# Edits to a minibinder against a Fibrobacter GIY-YIG domain-containing protein

The binder covered a stretch of β-strand on a GIY-YIG domain-containing protein from Fibrobacter, along with neighbouring loops and helices rich in aromatic residues. All structures and binding outcomes described here were computed, and none was measured.

Target sequence: MNNNYYVYILTNKYKTVFYTGVTNDLYRRTLEHKMKVNDGFSEKYNADCLVYYELFFNITDAIKREERLKRWKRKWKMELIEKFNPQWKDLFEEIGDACSVAGMTV

Starting binder, 77 residues: SRERRIRRMLRRLRRILRSMSPATAQMIATQIVLEELGGDQDLANSVATQFNAMILEAAGLAGALAAEEEEEEEEEQ

The two are predicted to dock like this:
């Protein structure tokens, strides 16, 4: 049983859409979002770049944080990401490389 | 003591946050907390949430954190 949780933010290439979520498997959840974008899904669901995440070990705290982050003004989300991840890198590659995603690149 | 151990861990994580990008620091901090504190859920959560607050403080978003706290209280009544 996993006792850790992540609150995360995804965005699209143009930084016009922000999606906030909570999960116990950040790699798998991000991959699911990416697969939906590859199906030509609408711009509303075109957010597949992982740009921010926070770790929790209490689901109630994680859910509360996710709800608050969803309500943040776009300006505040932009400021957070600019300071946290100034290059706006897709952090999925970092967690995927550490995770043996290499077996999937055969 | 337990509290001294918590303070030492947070001091360590703050040094990491100051020495590299916050995204890289978060990845490293996550590994450390999971490896060293993963068996104590309450302790691990206390450290993780305080580190999350350090990230917000470093980003200059302490005011957003305060507003977030006030809204949470209103919603809970």
């Amino acid at each position: 049983m996993n006792n850790n949780y992540y609150v995360y933010i995804l965005t699209n290439k143009y930084k016009t859409v922000f999606y906030t979520g909570v999960t116990n498997d950040l790699y798998r959840r991000t991959l699911e979002h990416k697969m939906k974008v590859n199906d030509g899904f609408s711009e509303k669901y075109n957010a597949d770049c992982l740009v921010y995440y926070e770790l929790f070990f209490n689901i109630t705290d994680a859910i509360k944080r996710e709800e608050r982050l969803k309500r943040w003004k776009r300006k505040w989300k932009m400021e957070l990401i600019e300071k946290f991840n100034p290059q706006w890198k897709d952090l999925f590659e970092e967690i995927g490389d550490a995770c043996s995603v290499a077996g999937m690149t055969v | 003591s337990r509290e001294r151990r918590i303070r030492r861990m947070l001091r360590r994580l703050r040094r990491i946050l100051r020495s590299m990008s916050p995204a890289t620091a978060q990845m490293i901090a996550t590994q450390i907390v999971l490896e060293e504190l993963g068996g104590d859920q309450d302790l691990a959560n206390s450290v993780a949430t305080q580190f999350n607050a350090m990230i917000l403080e470093a980003a200059g978003l302490a005011g957003a954190l305060a507003a977030e706290e006030e809204e949470e209280e209103e919603e809970e009544q």

Binder helices 2 and 3 lay against target Y53–F57 and F84, while helix 4 reached target W72, W76 and L80. Each trial edited the incumbent, the best design so far, and was compared with it. Edited residues always belong to the binder.

Trial 1. A48I/T49I changed two helix 3 residues, the alanine resting on target L55 and F57 and the threonine on target F56. Predicted binding was much weaker, and no reliable pose emerged. Isoleucine may have been too bulky for the alanine's place, although the edits were not separated.

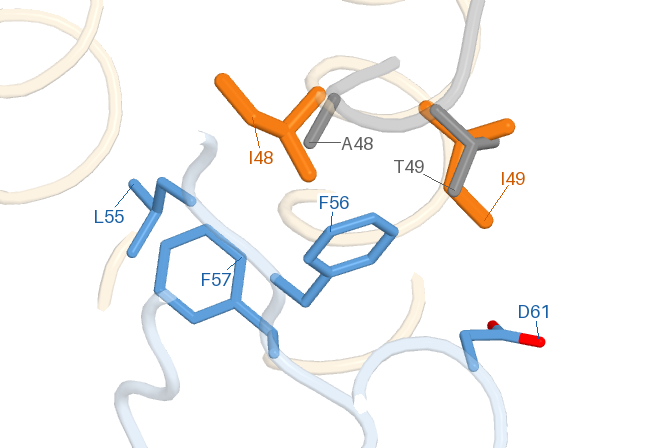
A48I/T49I beside target L55, F56, F57 and D61, with old side chains gray, new ones orange and target residues blue. Each close-up shows one of several predicted models, with close polar atoms joined by dashes; the discussion ignores those that don't recur across predictions.

Trial 2. In V33I/L34I/A64P, V33 had touched target L55 and F57, L34 target N4 and F57, and A64 target W76. The variant was a better predicted binder and became the incumbent. I33 kept both partners, I34 kept only F57, and P64 had no lasting contact; binder L56 also lost its packing against target W72. The isoleucines may have fitted the nonpolar patch better, but the contacts did not explain the gain.

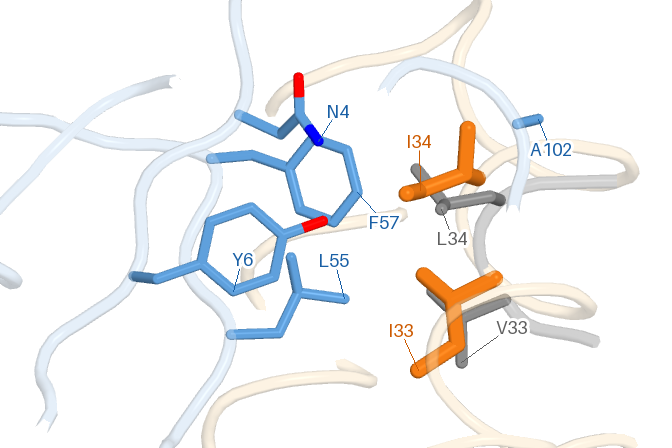
V33I and L34I with target N4, Y6, L55 and F57.

Trial 3. Q26D/N52Q altered two hydrogen bonds to the target backbone. Q26 had bonded to Y53 and lain against Y53 and F84, while N52 had bonded to L55 and touched E54. Predicted affinity fell sharply, and the binder could not be placed with confidence. Aspartate is shorter than glutamine and cannot donate a hydrogen bond, and the longer Q52 may have fitted the strand poorly.

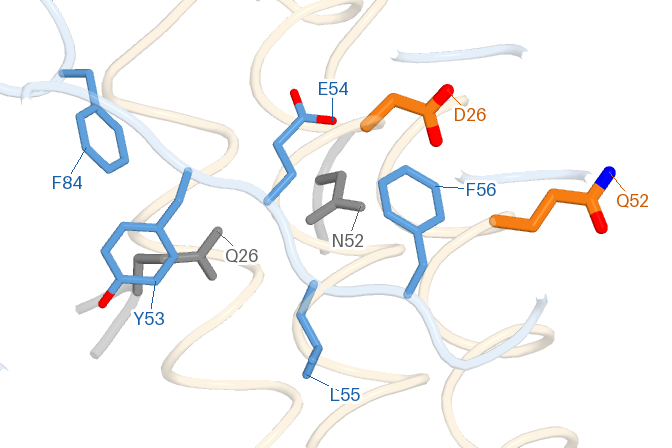
Q26D/N52Q overlaid on the incumbent's pose, with target Y53, E54, L55 and F84.

Trial 4. N52R/E74D replaced the asparagine bonded to target L55 and a helix 4 glutamate with no regular target contact. Predicted binding was weaker. R52 kept the backbone bond and added packing on target F56, but the pose shifted and binder N45 lost its links to target N58 and D61. Accommodating the long arginine probably disturbed that neighbouring network.

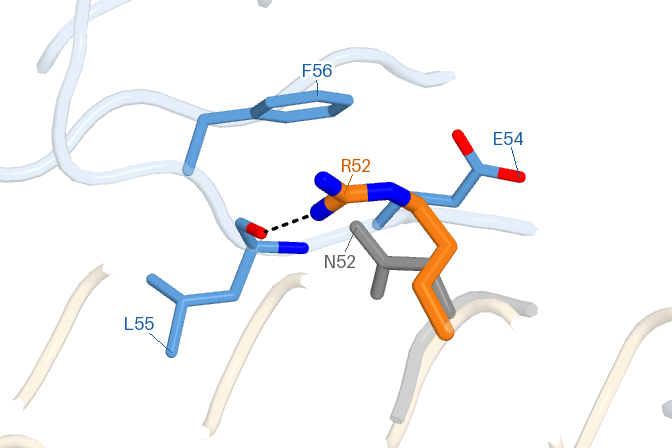
N52R with target E54, L55 and F56.

Trial 5. T30F/E70V exchanged a helix 2 threonine lying on target Y6 and L55, plus a glutamate without a consistent partner. The result was a far poorer predicted binder. F30 met target Y53, E54 and L55 in a shifted pose, where binder I33 and A48 left L55 and binder Q41 lost its bond to the target F57 backbone. The ring seemed too large for this site.

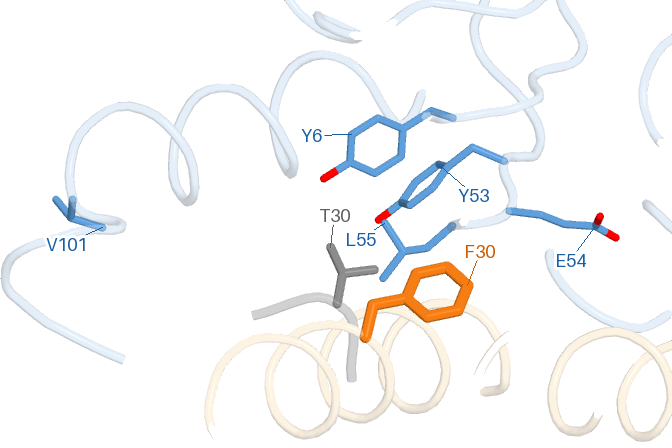
T30F with target Y6, Y53, E54 and L55.

Trial 6. I34E/E74D changed the isoleucine on target F57 and, again, the non-contacting E74. Predicted affinity was much lower. E34 still touched F57 and hydrogen-bonded to target N4 and Y6, but binder I33 lost target L55. The new bonds probably did not repay the cost of placing a charge against a nonpolar patch.

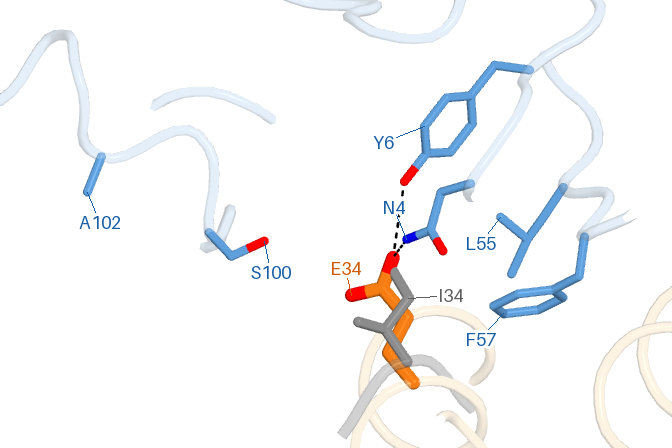
I34E with target N4, Y6, L55 and F57.

Trial 7. In M27L/L56I, the methionine had rested on target E94, and the leucine had only grazed target Y52, R65 and L80. Predicted binding was stronger, and both edits were carried forward. I56 packed against L80, whereas L27 only brushed target Y53, E94 and A98, and binder A23 lost a contact with target L91. The firmer hydrophobic contact at position 56 was a plausible, though not isolated, cause.

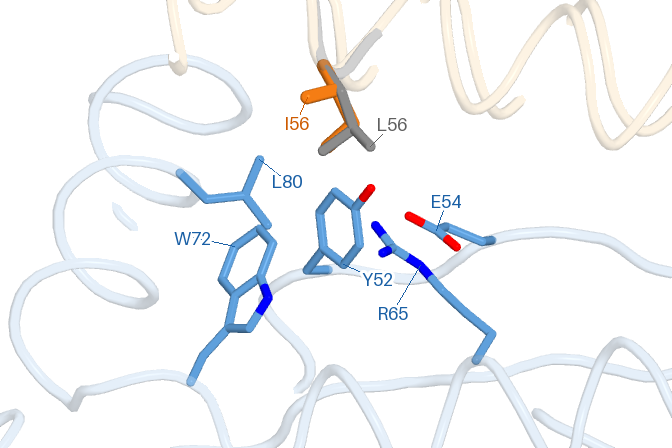
L56I with target Y52, R65, W72 and L80.

Trial 8. A23L/N45Y replaced an alanine that lay on target F84 and shared a backbone hydrogen bond with it, and an asparagine bonded to target D61 and the backbone of F57 and N58. Predicted affinity dropped steeply, leaving no dependable pose. Tyrosine was unlikely to reproduce that compact network, and leucine may have added crowding.

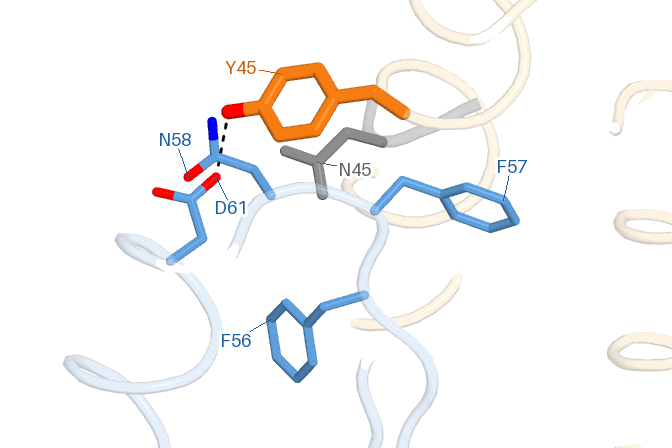
N45Y with target F56, F57, N58 and D61.

Trial 9. I33V/A48N changed two residues that both packed against target L55 and F57. This was a much poorer predicted binder, with no credible placement. Valine had been tolerated in the starting design, so suspicion fell on asparagine, larger and more polar than the alanine it displaced.

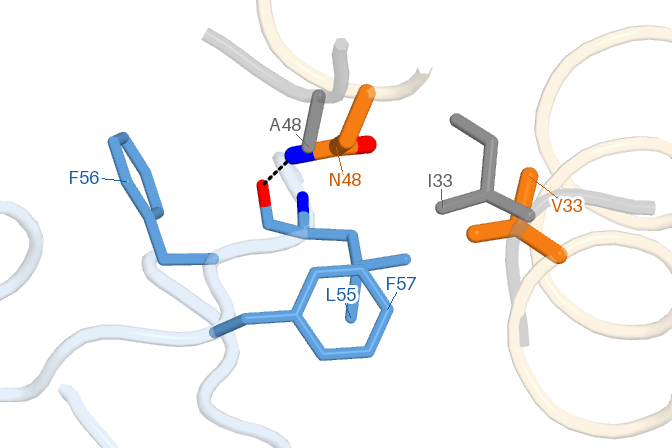
I33V/A48N with target L55, F56 and F57.

Trial 10. N45Q/L65A lengthened the amide bonded to target F57, N58 and D61, and shortened a helix 4 leucine that skimmed target W76. Predicted binding weakened greatly. Q45 kept the backbone bonds but lost D61, and A65 met target W72. The pose shifted, taking binder T49 off target F56 and binder L61 off W72. The extra methylene probably upset the hydrogen-bond geometry.

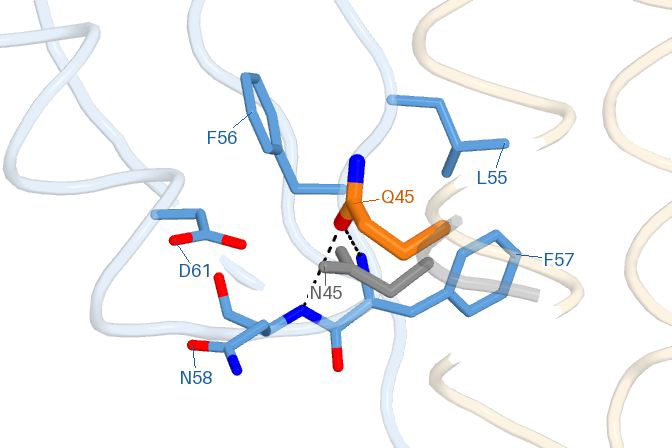
N45Q with target F56, F57, N58 and D61.

Trial 11. A23G/N45Q paired the same amide edit with removal of the methyl group resting on target F84. Predicted affinity was far lower, and no trustworthy pose was found. Glycine may have compounded the effect of Q45 by giving up packing and loosening helix 2.

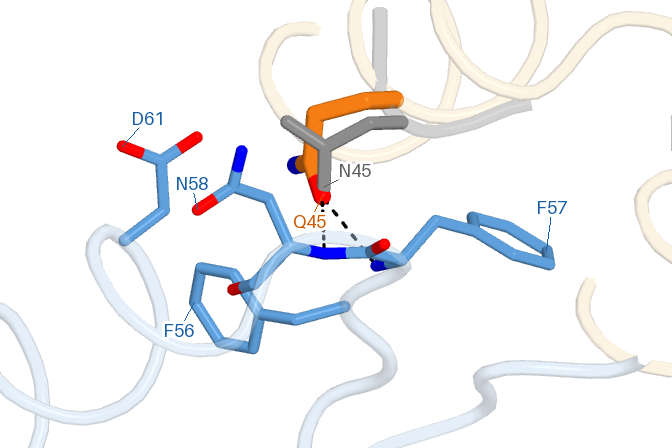
N45Q beside target F56, F57, N58 and D61.

Trial 12. A23V/L61F enlarged the alanine on target F84 and a helix 4 leucine on target W72 and L80. Predicted binding was essentially unchanged, and the incumbent stayed. V23 touched target F84, N85 and L91 but lacked the backbone bond. F61 reached target W72, W76 and E79, while both it and binder I56 lost L80. Gains and losses may have cancelled.

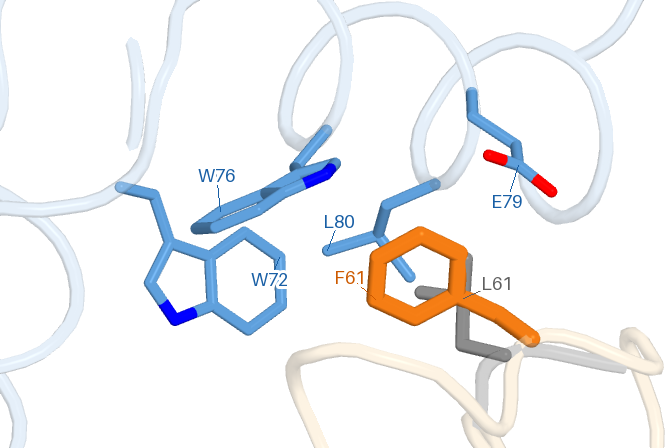
L61F with target W72, W76, E79 and L80.

Trial 13. In P22L/Q31M, both in helix 2, the proline had lain on target F84 and the glutamine had made only glancing contact with target A98. Predicted affinity was higher, making this the new incumbent. L22 stayed on F84, and M31 packed against target M104. The flexible nonpolar methionine plausibly extended the hydrophobic interface, though L22 may also have contributed.

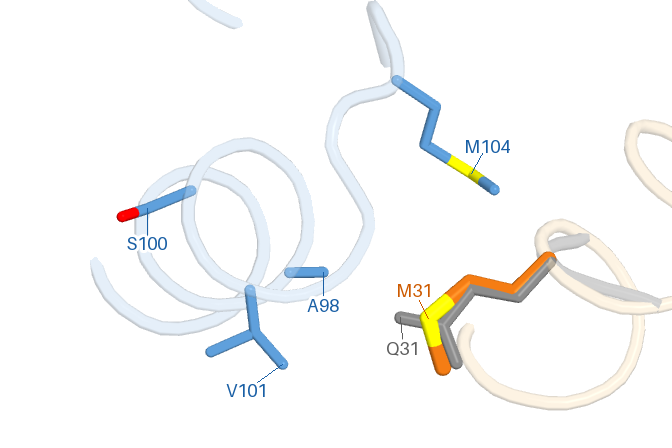
Q31M with target A98, V101 and M104.

Trial 14. T30L/A48G changed two small residues flanking target L55, with T30 also touching target Y6 and A48 target F57. Predicted binding was far weaker, and the pose became uncertain. Leucine may have crowded position 30 as phenylalanine seemed to, while glycine removed a packing methyl and could have destabilized helix 3.

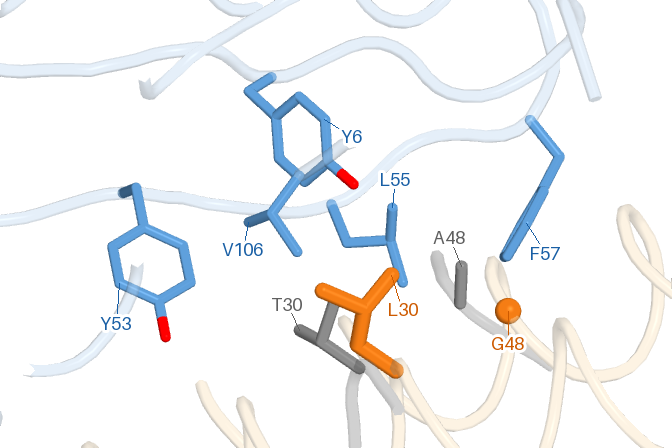
T30L/A48G with target Y6, Y53, L55 and F57.

Trial 15. L22M/L61F replaced leucines lying on target F84 and on target E79 and L80, respectively. Predicted affinity stayed about level, and neither edit was kept. M22 retained F84. F61 kept its partners and added target W72 and W76, but binder L65 lost W72, suggesting that the ring partly took over a neighbour's role.

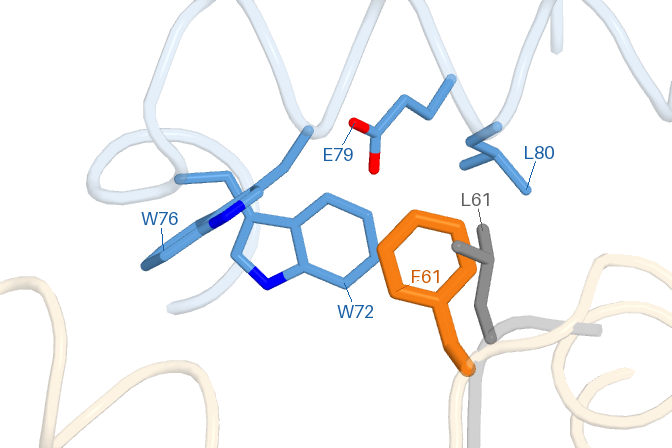
L61F among target W72, W76, E79 and L80.

Trial 16. A23D/I55R introduced charges at two positions that packed against target F84. The variant was a markedly poorer predicted binder. D23 kept the backbone bond and formed a salt bridge with target K89, but sat near the like-charged target E94. R55 bonded to target Y52 and still touched F84, while binder Q26 lost F84 and binder I56 lost target L80. Repulsion and charge burial probably outweighed the new bonds.

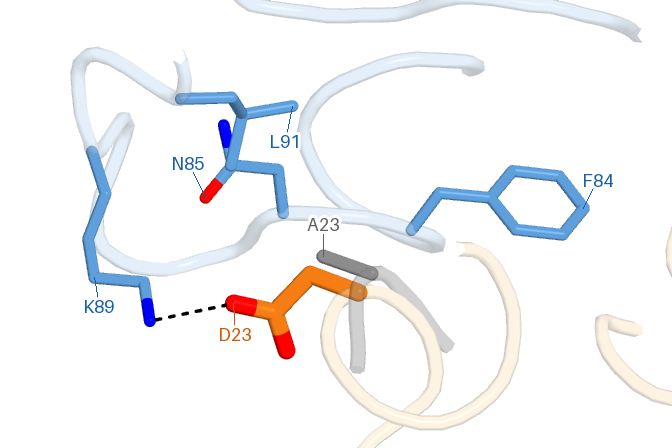
A23D with target F84, N85, K89 and L91.

Trial 17. L22S/A23L/N52P changed two residues on target F84 and the asparagine bonded to the target L55 backbone. Predicted binding was very much weaker, without a convincing pose. Proline could not supply that bond and probably distorted helix 3, though the other edits may also have harmed packing around F84.

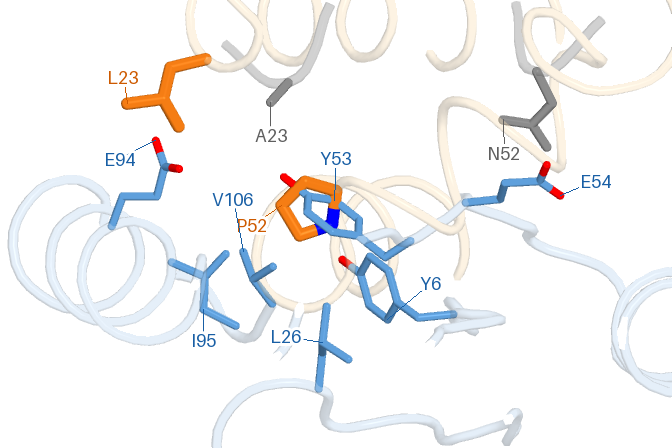
A23L and N52P overlaid on the incumbent's pose, with target Y6, Y53, E54 and E94.

The best design came from trial 13 and carried P22L/M27L/Q31M/V33I/L34I/L56I/A64P. It was a far better predicted binder than the start, with a confidently modelled interface.

Final sequence: SRERRIRRMLRRLRRILRSMSLATAQLIATMIIIEELGGDQDLANSVATQFNAMIIEAAGLAGPLAAEEEEEEEEEQ

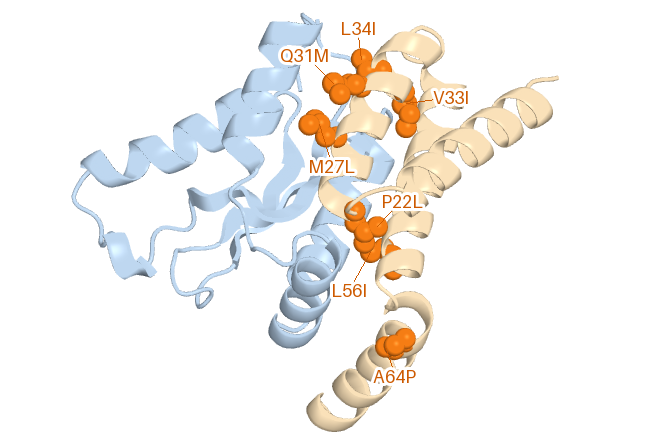
The final complex, with the target pale blue, the binder pale orange and side chains differing from the start as orange spheres.

The predictions favored a binder that kept its amide hydrogen bonds along the target strand and adjoining loop: Q26 to Y53, N52 to L55, Q41 to F57, and N45 to F57, N58 and D61. Between these, they favored small side chains at binder positions 30 and 48, threonine and alanine, against target L55. Nonpolar residues suited the surrounding surface, with isoleucines 33 and 34 on target F57, M31 on target M104, I56 on target L80, and binder L22, A23 and I55 on target F84. Valine at 23, methionine at 22 and phenylalanine at 61 were tolerated without evident benefit.

The models disfavored variants with extra bulk at 30 or 48, glycine at 23 or 48, leucine at 23, replacements for Q26, N45 or N52, or charges at 23, 34 or 55, even when new polar bonds formed. Because every trial combined edits, these preferences remained inferences, best supported where several substitutions at one position agreed.